# Reviewing a minibinder interface on RecX

The surface covered on the target, regulatory protein RecX from Micrococcales, was mostly helical, with adjoining loops. It mixed exposed leucine, valine and methionine side chains with charged glutamates and arginines. The binder was a helical minibinder of 72 residues.

Target sequence: MSLSGSGGEDALAPVTYLPGAREAEILARAEAEARNLAEGDADSEYAAQERRAENITMHALTRRGQSRAEIGDLLLRREIDVCVAESELDRLERVGLIDDRALAADLVERLRTRKKLGPSALRQELMRRKIDRDAIEEALNEAEEEDGDDLVLELARDRVRRLGGLDRTTAERRLVDFLARKGHGGSGAREAARQALDERDSGYGGDTVHRVQFR

Starting binder sequence: SVSDDGLTPEERIEEDLREMAKVVRYLRREVKFTPFEQRNITTLERAYAAGMITNDQMVHYLLFIANAARRR

Computed backbone of the complex, before any changes:
């Protein structure tokens, strides 16, 4: 480990903010040992790679959560030996600083809440983040079990307000196409589109009064 | 075996945990961590308490996170 990584140019100023003699001693000892390790291990290429790998991963992980594959690709792009990179990845997983299942669940919740994305769009984003396939499917299955039908119906209800003046067949196609672009497809999207149009056509489906069309 | 401070091995482990908790509390008072940084610190606290990382590793990781936070 090394304090000389890509962190700030100054050491953590905790020695100037002494919390108490014992806490300051613990921090001072750790800083001294890190300094000695950096100097003493400079002769070993493998040990130098281990220190460099740790600095790269810790820098990346302070910015955002990362998948195992994202960190692995970063280490290889930075020319870290494959064995060193694999050992570092295993250590980060063991400690819990990378966790593809937790990352997938967090991303699914945020993307569903903020962008209302459906399963296919969520899968594409998680794959772009190189998240483990099993972790992706677990997160998507849990989200679908909780509230998938309610989300797509709310999207359809909101969108149908902008489809006035179209015949029913055209409005339904446009609504289904919109839902598909958000990642909601298949029979669930078609059912939501039909239900939202039925609600608009048969009464108050929102803030405006709609004409009812039978036939 | 006789220890320098007269503590049993179990008592020494408990003291180390208490001392590390004080270090973490100090850092949380002195540095405004984001929710993401707080989760990483909590993860490290659990790993340290479980014996998965050494005292030196724990302090090194805490310093790295604190330095990154101060540079923000």
């Amino acid at each position: 480990m090394s304090l000389s990584g890509s962190g700030g140019e100054d050491a953590l100023a905790p020695v100037t903010y002494l919390p108490g003699a014992r806490e300051a001693e613990i921090l001072a000892r750790a800083e001294a040992e890190a300094r000695n390790l950096a100097e003493g291990d400079a002769d070993s290429e493998y040990a130098a790679q281990e220190r460099r790998a740790e600095n790269i991963t810790m820098h990346a992980l302070t910015r955002r959560g990362q998948s195992r594959a994202e960190i692995g690709d970063l280490l290889l792009r930075r020319e870290i030996d494959v064995c060193v990179a694999e050992s570092e990845l295993d250590r980060l997983e063991r400690v819990g600083l990378i966790d593809d299942r937790a990352l997938a669940a967090d991303l699914v919740e945020r993307l569903r809440t903020r962008k209302k994305l459906g399963p296919s769009a969520l899968r594409q984003e998680l794959m772009r983040r190189k998240i483990d396939r099993d972790a992706i499917e677990e997160a998507l299955n849990e989200a679908e079990e909780e509230d998938g039908d309610d989300l797509v119906l709310e999207l359809a209800r909101d969108r149908v307000r902008r489809l006035g003046g179209l015949d029913r067949t055209t409005a339904e196609r446009r609504l289904v196409d919109f839902l598909a672009r958000k990642g909601h497809g298949g029979s669930g999207a078609r059912e939501a589109a039909r239900q939202a149009l039925d609600e608009r056509d048969s009464g108050y489906g929102g803030d405006t009064v709609h004409r009812v069309q039978f036939r | 075996s006789v220890s320098d401070d007269g503590l049993t091995p179990e008592e020494r482990i408990e003291e180390d945990l208490r001392e590390m908790a004080k270090v973490v509390r100090y850092l949380r008072r002195e540095v405004k961590f984001t929710p993401f940084e707080q989760r990483n610190i909590t993860t490290l606290e659990r790993a340290y308490a479980a014996g998965m990382i050494t005292n030196d590793q724990m302090v090194h990781y805490l310093l790295f996170i604190a330095n990154a936070a101060r540079r923000r």

All structures and binding effects described here came from computation, and none was measured.

At the start, binder helix 1 lay against target Glu23 and Leu27, with a salt bridge from binder Glu19 to target Arg22. Helix 2 covered target Leu61, Thr62 and Leu97, and the loop after it touched target Arg94. Helix 3 ran across target Ala30, Glu54 and Met58. Each candidate was made by swapping residues in the running best, initially the starting binder, and was compared with it.

## The surface around target Met58 and Thr62

The first candidate carried F36Q+F64Q+R71A, and its predicted affinity matched the running best. In helix 2, binder Phe36 had rested on target Leu61, Thr62, Arg64 and Gly65. Glutamine kept the contact with Arg64 and hydrogen-bonded to the Gly65 backbone. In helix 3, binder Gln64 retained the old phenylalanine's contact with target Met58 and exchanged packing on His59 for a hydrogen bond to Asn55. Binder position 71 had no lasting contact either way.

The binder also shifted, its Asn40 gaining a hydrogen bond to the target Leu61 backbone and its Tyr61 losing one to target Glu54. Gains and losses may have cancelled, and the swaps were not kept.

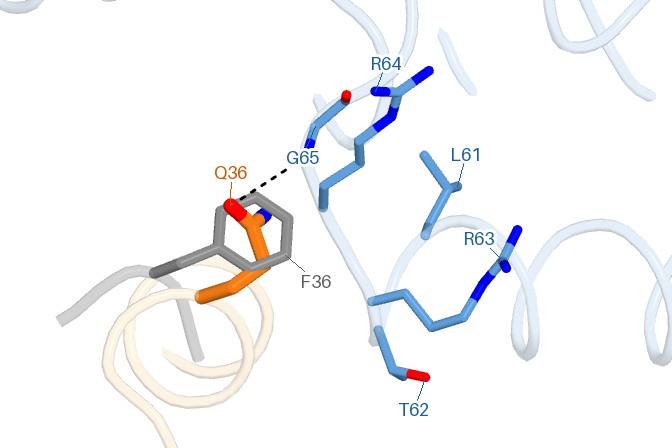
F36Q beside target Leu61, Thr62, Arg64 and Gly65, with the old side chain gray, the new one orange and target residues blue. Only one of the repeated predictions is pictured each time, with dashes for its possible hydrogen bonds; only those that persist from model to model count as bonds in the text.

Following F36Q+Y61F+A68I, the target was predicted to be bound worse than by the running best. No reliable placement emerged, so the new contacts could not be read. Besides replacing binder Phe36, the candidate removed the hydroxyl of binder Tyr61, a helix 3 residue that had hydrogen-bonded to target Glu54 and Arg91. It also enlarged binder Ala68, which faced target Thr62. No single swap could be blamed from this result.

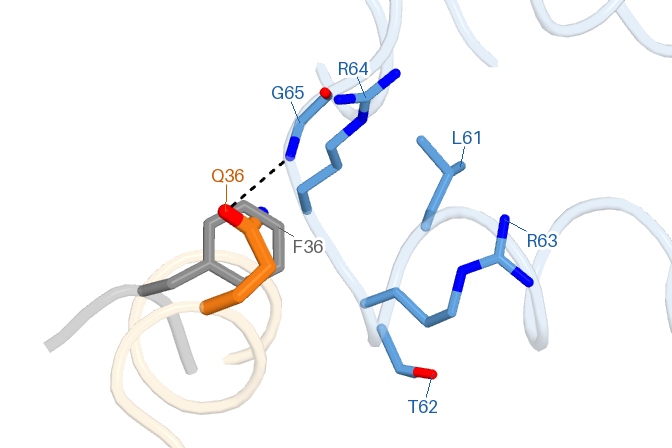
F36Q with the target stretch from Leu61 to Gly65.

A68I alone rendered the binder far less potent at binding the target in the prediction. Alanine, late in helix 3, had sat against target Thr62, whereas the isoleucine variant could not be placed with confidence. A bulky, branched side chain may have lacked room among the neighbours it had in the starting binder.

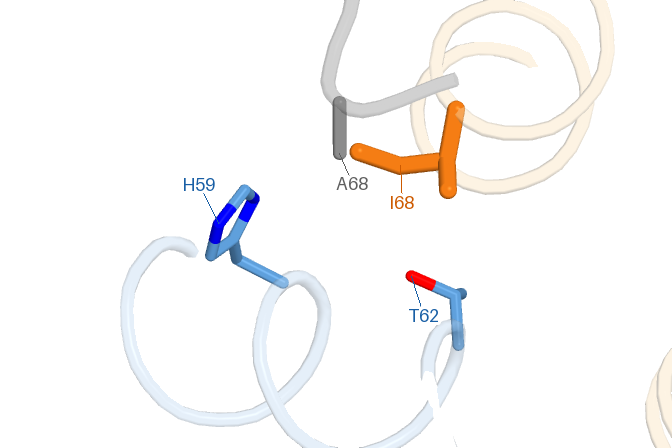
A68I near target His59 and Thr62.

## The side toward target Arg91, Arg94 and Val95

For predicted binding to the target, M52A was very harmful. Binder Met52, in the loop between helices 2 and 3, had lain against target Arg94, and the alanine variant had no dependable binding geometry. Arginine offers a hydrocarbon stem as well as a charged tip, and alanine was probably too short to cover it.

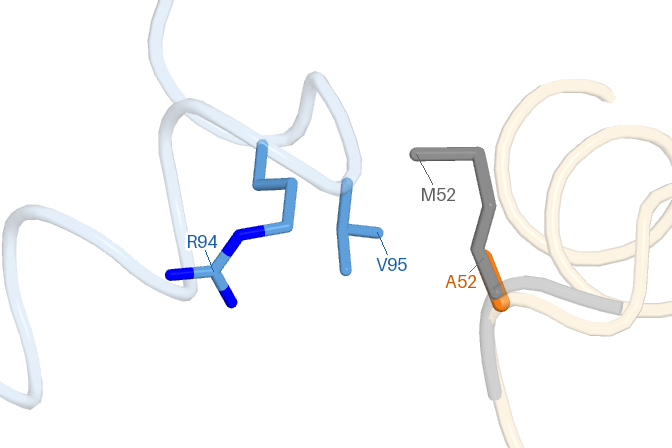
M52A near target Arg94 and Val95, with the variant laid onto the earlier design's pose.

Of the running best and the Y61H variant, the better predicted binder was the running best. Binder Tyr61 had combined its hydrogen bonds with packing on target Glu54 and Met58. The variant's position on the target was uncertain, but a smaller, more polar ring plausibly made a poorer partner for the methionine.

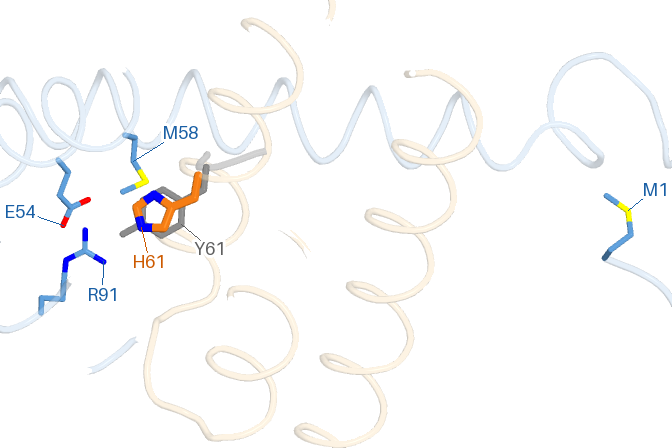
Y61H among target Glu54, Met58 and Arg91.

With I53L, the binder was predicted to outperform the running best. Isoleucine at this loop position had only grazed target Val95, while leucine packed against it. The binder shifted and its Ala47 also reached Val95, although its Arg39 came near the like charge of target Arg110. Leucine branches farther from the backbone, which apparently suited this hydrophobic spot. I53L was carried forward.

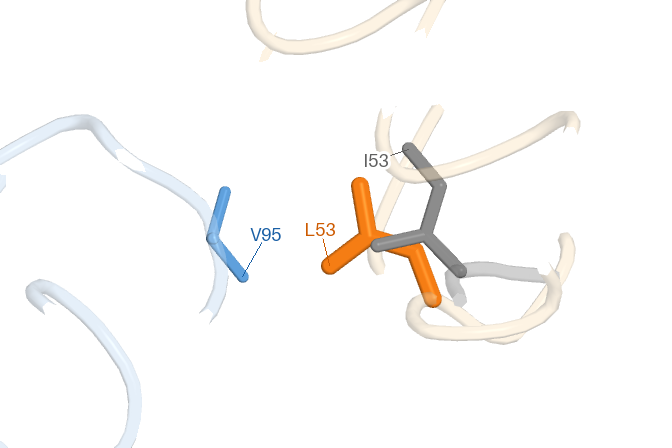
I53L beside target Val95.

## The target-facing sides of helices 2 and 3

The next candidate carried N40M, and its predicted affinity increased relative to the running best. Binder Asn40, in helix 2, had touched target Leu97. With the binder repositioned, methionine lay on target Leu61 and Thr62 instead. A long, flexible, nonpolar side chain likely matched this largely hydrophobic patch better than a short amide. N40M joined I53L in the running best.

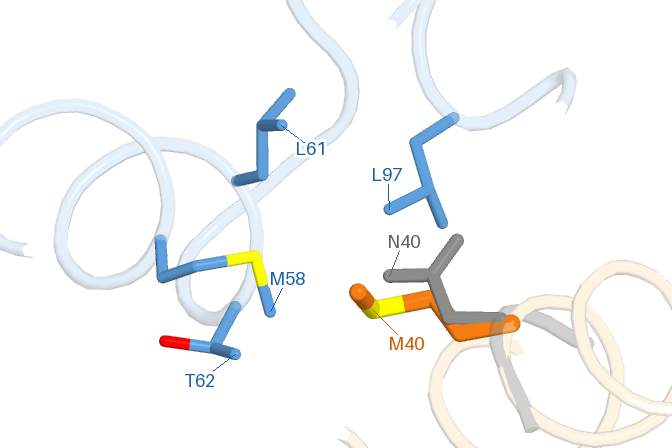
N40M amid target Met58, Leu61, Thr62 and Leu97.

Following F36Q+A47W+R70F, the target was expected to be bound far worse than by the running best. Binder Ala47, in helix 2, had fitted against target Val95, and binder Arg70, in helix 3, had only brushed target Tyr17. The candidate yielded no trustworthy arrangement. Crowding by tryptophan in an alanine-sized space was a reasonable suspect, but that swap was never tested alone.

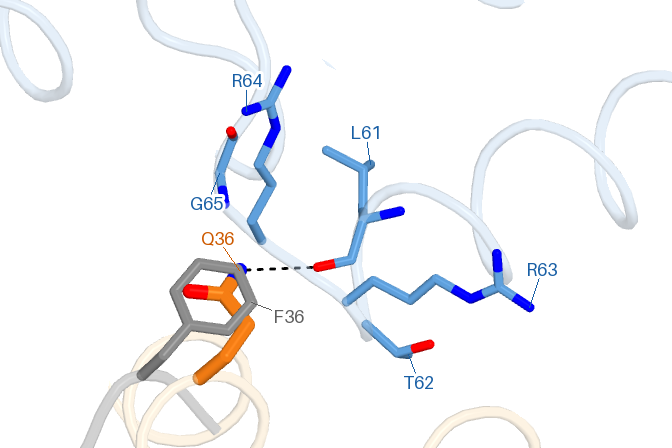
F36Q next to target Leu61, Thr62, Arg64 and Gly65.

V59A left the binder about as potent at binding the target as before, by prediction. Binder Val59, in helix 3, had touched target Leu27 and Ala30, and alanine kept no persistent contact. Binder Glu19 also lost its packing on target Ile26. These contacts seemed to contribute little, and the valine stayed.

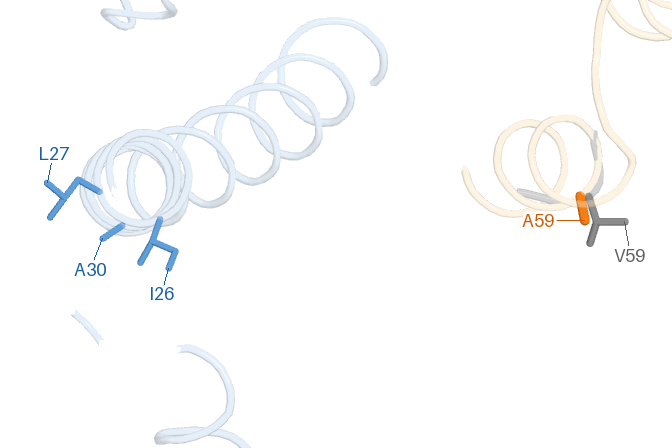
V59A facing target Ile26, Leu27 and Ala30.

For predicted binding to the target, F36Q by itself was beneficial. Glutamine gave up the phenylalanine's contact with target Gly65, stayed against Thr62 and Arg64, and hydrogen-bonded to the Leu61 backbone. As the binder resettled, its Met40 gained target Met58 and Leu97, and its Thr43 also reached Leu97. Binder Tyr61 lost its hydrogen bond to target Glu54, and binder Glu19 its contact with target Ile26.

An amide can satisfy exposed backbone where a helix ends, which a phenyl ring cannot. That and the fuller packing of Met40 may explain the gain. The earlier candidates containing F36Q had carried other swaps and lacked one or both of Leu53 and Met40, so they had not shown its own effect. F36Q was kept.

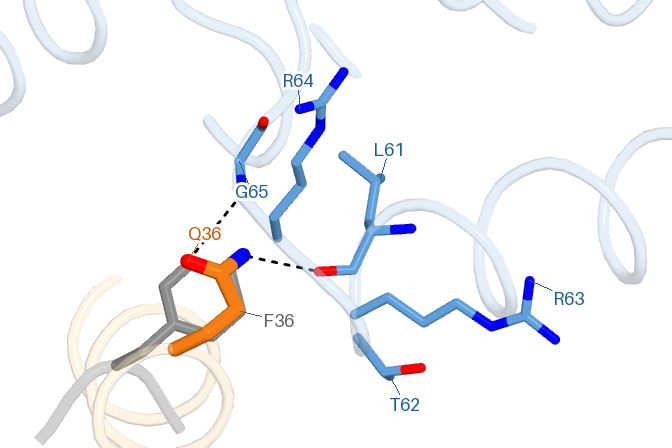
F36Q at target Leu61, Thr62 and Arg64.

## Helix 3 and the loop before it

Between the running best and the Y61M variant, neither was clearly the better predicted binder. Binder Tyr61 now lay on target Met58 and Leu97 and hydrogen-bonded to Arg91. Methionine retained only the Met58 contact, while a shift gave binder Met52 a backbone hydrogen bond to target Arg94. Together with the histidine result, this suggested that nonpolar packing mattered more here than hydrogen bonding. The tyrosine remained.

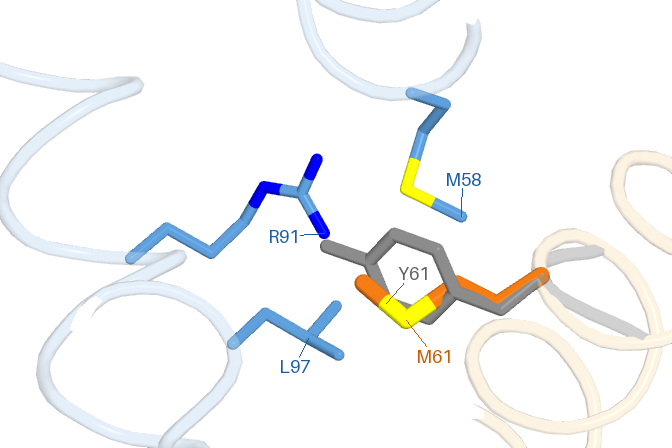
Y61M with target Met58, Arg91 and Leu97, the old binder laid onto the new pose.

With H60R, the binder was predicted to perform like the running best. Binder His60 had packed against target Glu54 and hydrogen-bonded to it. In a shifted complex, arginine kept the packing and formed a salt bridge with Glu54, but also approached target Arg91. Repulsion may have offset the attraction, and the swap was set aside.

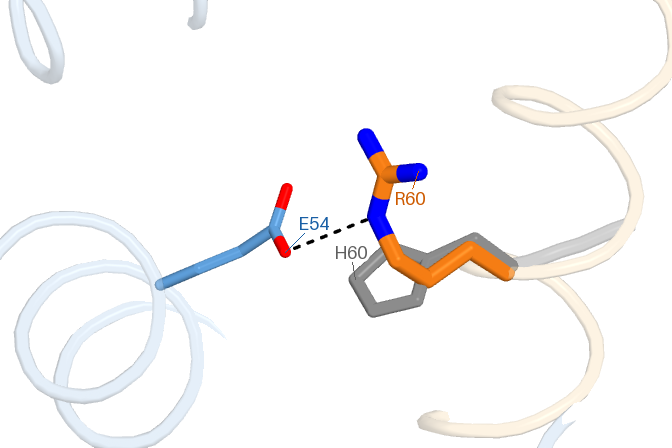
H60R at target Glu54, the old binder laid onto the new pose.

Another candidate carried R71Y, and its predicted affinity was about level with the running best. Binder Arg71, at the end of helix 3, had scarcely reached target His59. The binder moved, but tyrosine found no steady partner. The position appeared to lie outside the working interface, and arginine was retained.

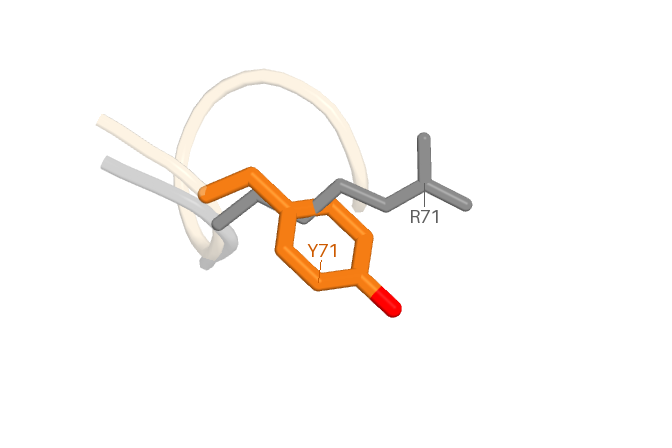
R71Y, with no target residue close enough to draw and the old binder laid onto the new pose.

Following M52Y+Y61H+I65M, the target was predicted to be bound far worse than by the running best. Binder Tyr52 still leaned on target Arg94. In the shifted complex, binder His61 hydrogen-bonded to target Glu54 and Arg91 and packed on Glu54 and Met58, but lacked the tyrosine's contact with Leu97. Binder Met65 settled onto target Met58, which isoleucine had hardly touched.

These contacts did not explain so large a drop. Y61H had been unfavorable alone, but its share here was unknown, and none of the swaps was kept.

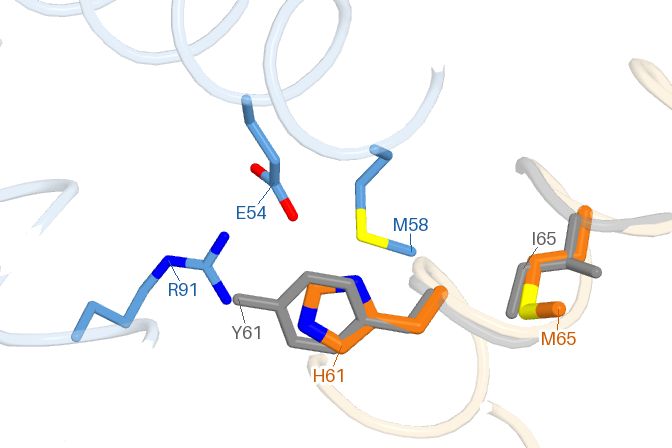
Y61H+I65M near target Glu54, Met58 and Arg91, the old binder laid onto the new pose.

M52K+F64M+A68I rendered the binder more potent at binding the target in the prediction. Binder Lys52 preserved the packing on target Arg94, presumably through its long hydrocarbon stem. Binder Phe64 had covered target Asn55, Met58 and His59, whereas methionine lay on Glu54 and Met58. Binder Ile68 extended the alanine's contact with target Thr62 to Met58 and His59. The binder shifted, bringing its Ile65 onto Met58 too.

A68I had been very unfavorable in the starting binder. Replacing the rigid ring one helical turn away with methionine may have made room for it, though the earlier accepted swaps could also have mattered. The gain belonged to the combination, which was kept whole.

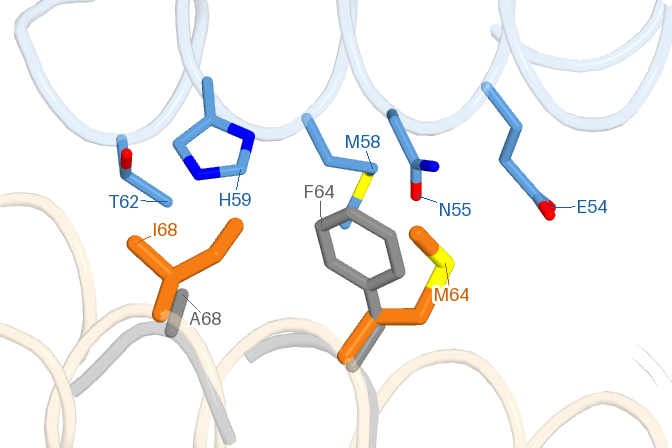
F64M+A68I against target Glu54, Asn55, Met58, His59 and Thr62, the old binder laid onto the new pose.

## The complete interface

That candidate was the best overall and differed from the start by F36Q+N40M+M52K+I53L+F64M+A68I. It was predicted to bind far better than the starting binder, with a confidently modelled interface.

Final binder sequence: SVSDDGLTPEERIEEDLREMAKVVRYLRREVKFTPQEQRMITTLERAYAAGKLTNDQMVHYLLMIANIARRR

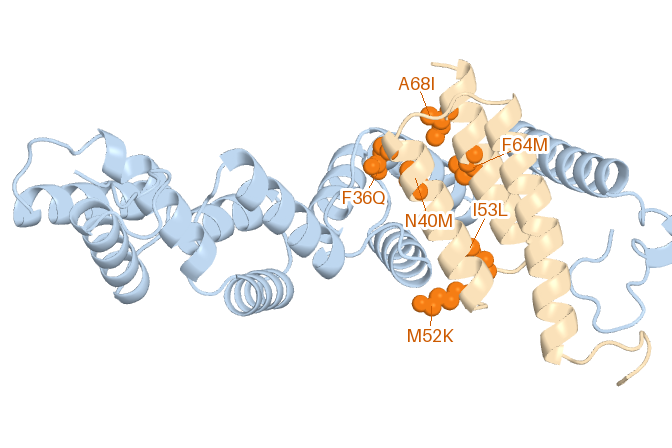
The whole final complex, with the target pale blue, the binder pale orange and side chains that differ from the start shown as orange spheres.

## What RecX wants from a binder

The predictions favored nonpolar coverage of target Met58, Leu61, Thr62 and Leu97. Binder Met40 spanned this patch, and Tyr61, Met64, Ile65 and Ile68 gathered around target Met58. Position 61 accepted tyrosine or methionine, while isoleucine at 68 was favored only in a design that also had Met64 and Lys52.

Around that patch, the predictions favored glutamine at binder position 36 for the target Leu61 backbone and leucine at 53 for target Val95. A long side chain at 52, methionine or lysine, suited target Arg94. Helix 1 kept its salt bridge from binder Glu19 to target Arg22, whose importance went untested.

The swaps to avoid on this evidence were alanine at binder position 52, histidine at 61 and isoleucine at 68 in otherwise unchanged surroundings. Tryptophan at 47 remained suspect, and the swaps tried alone at 59, 60 and 71 brought no predicted advantage.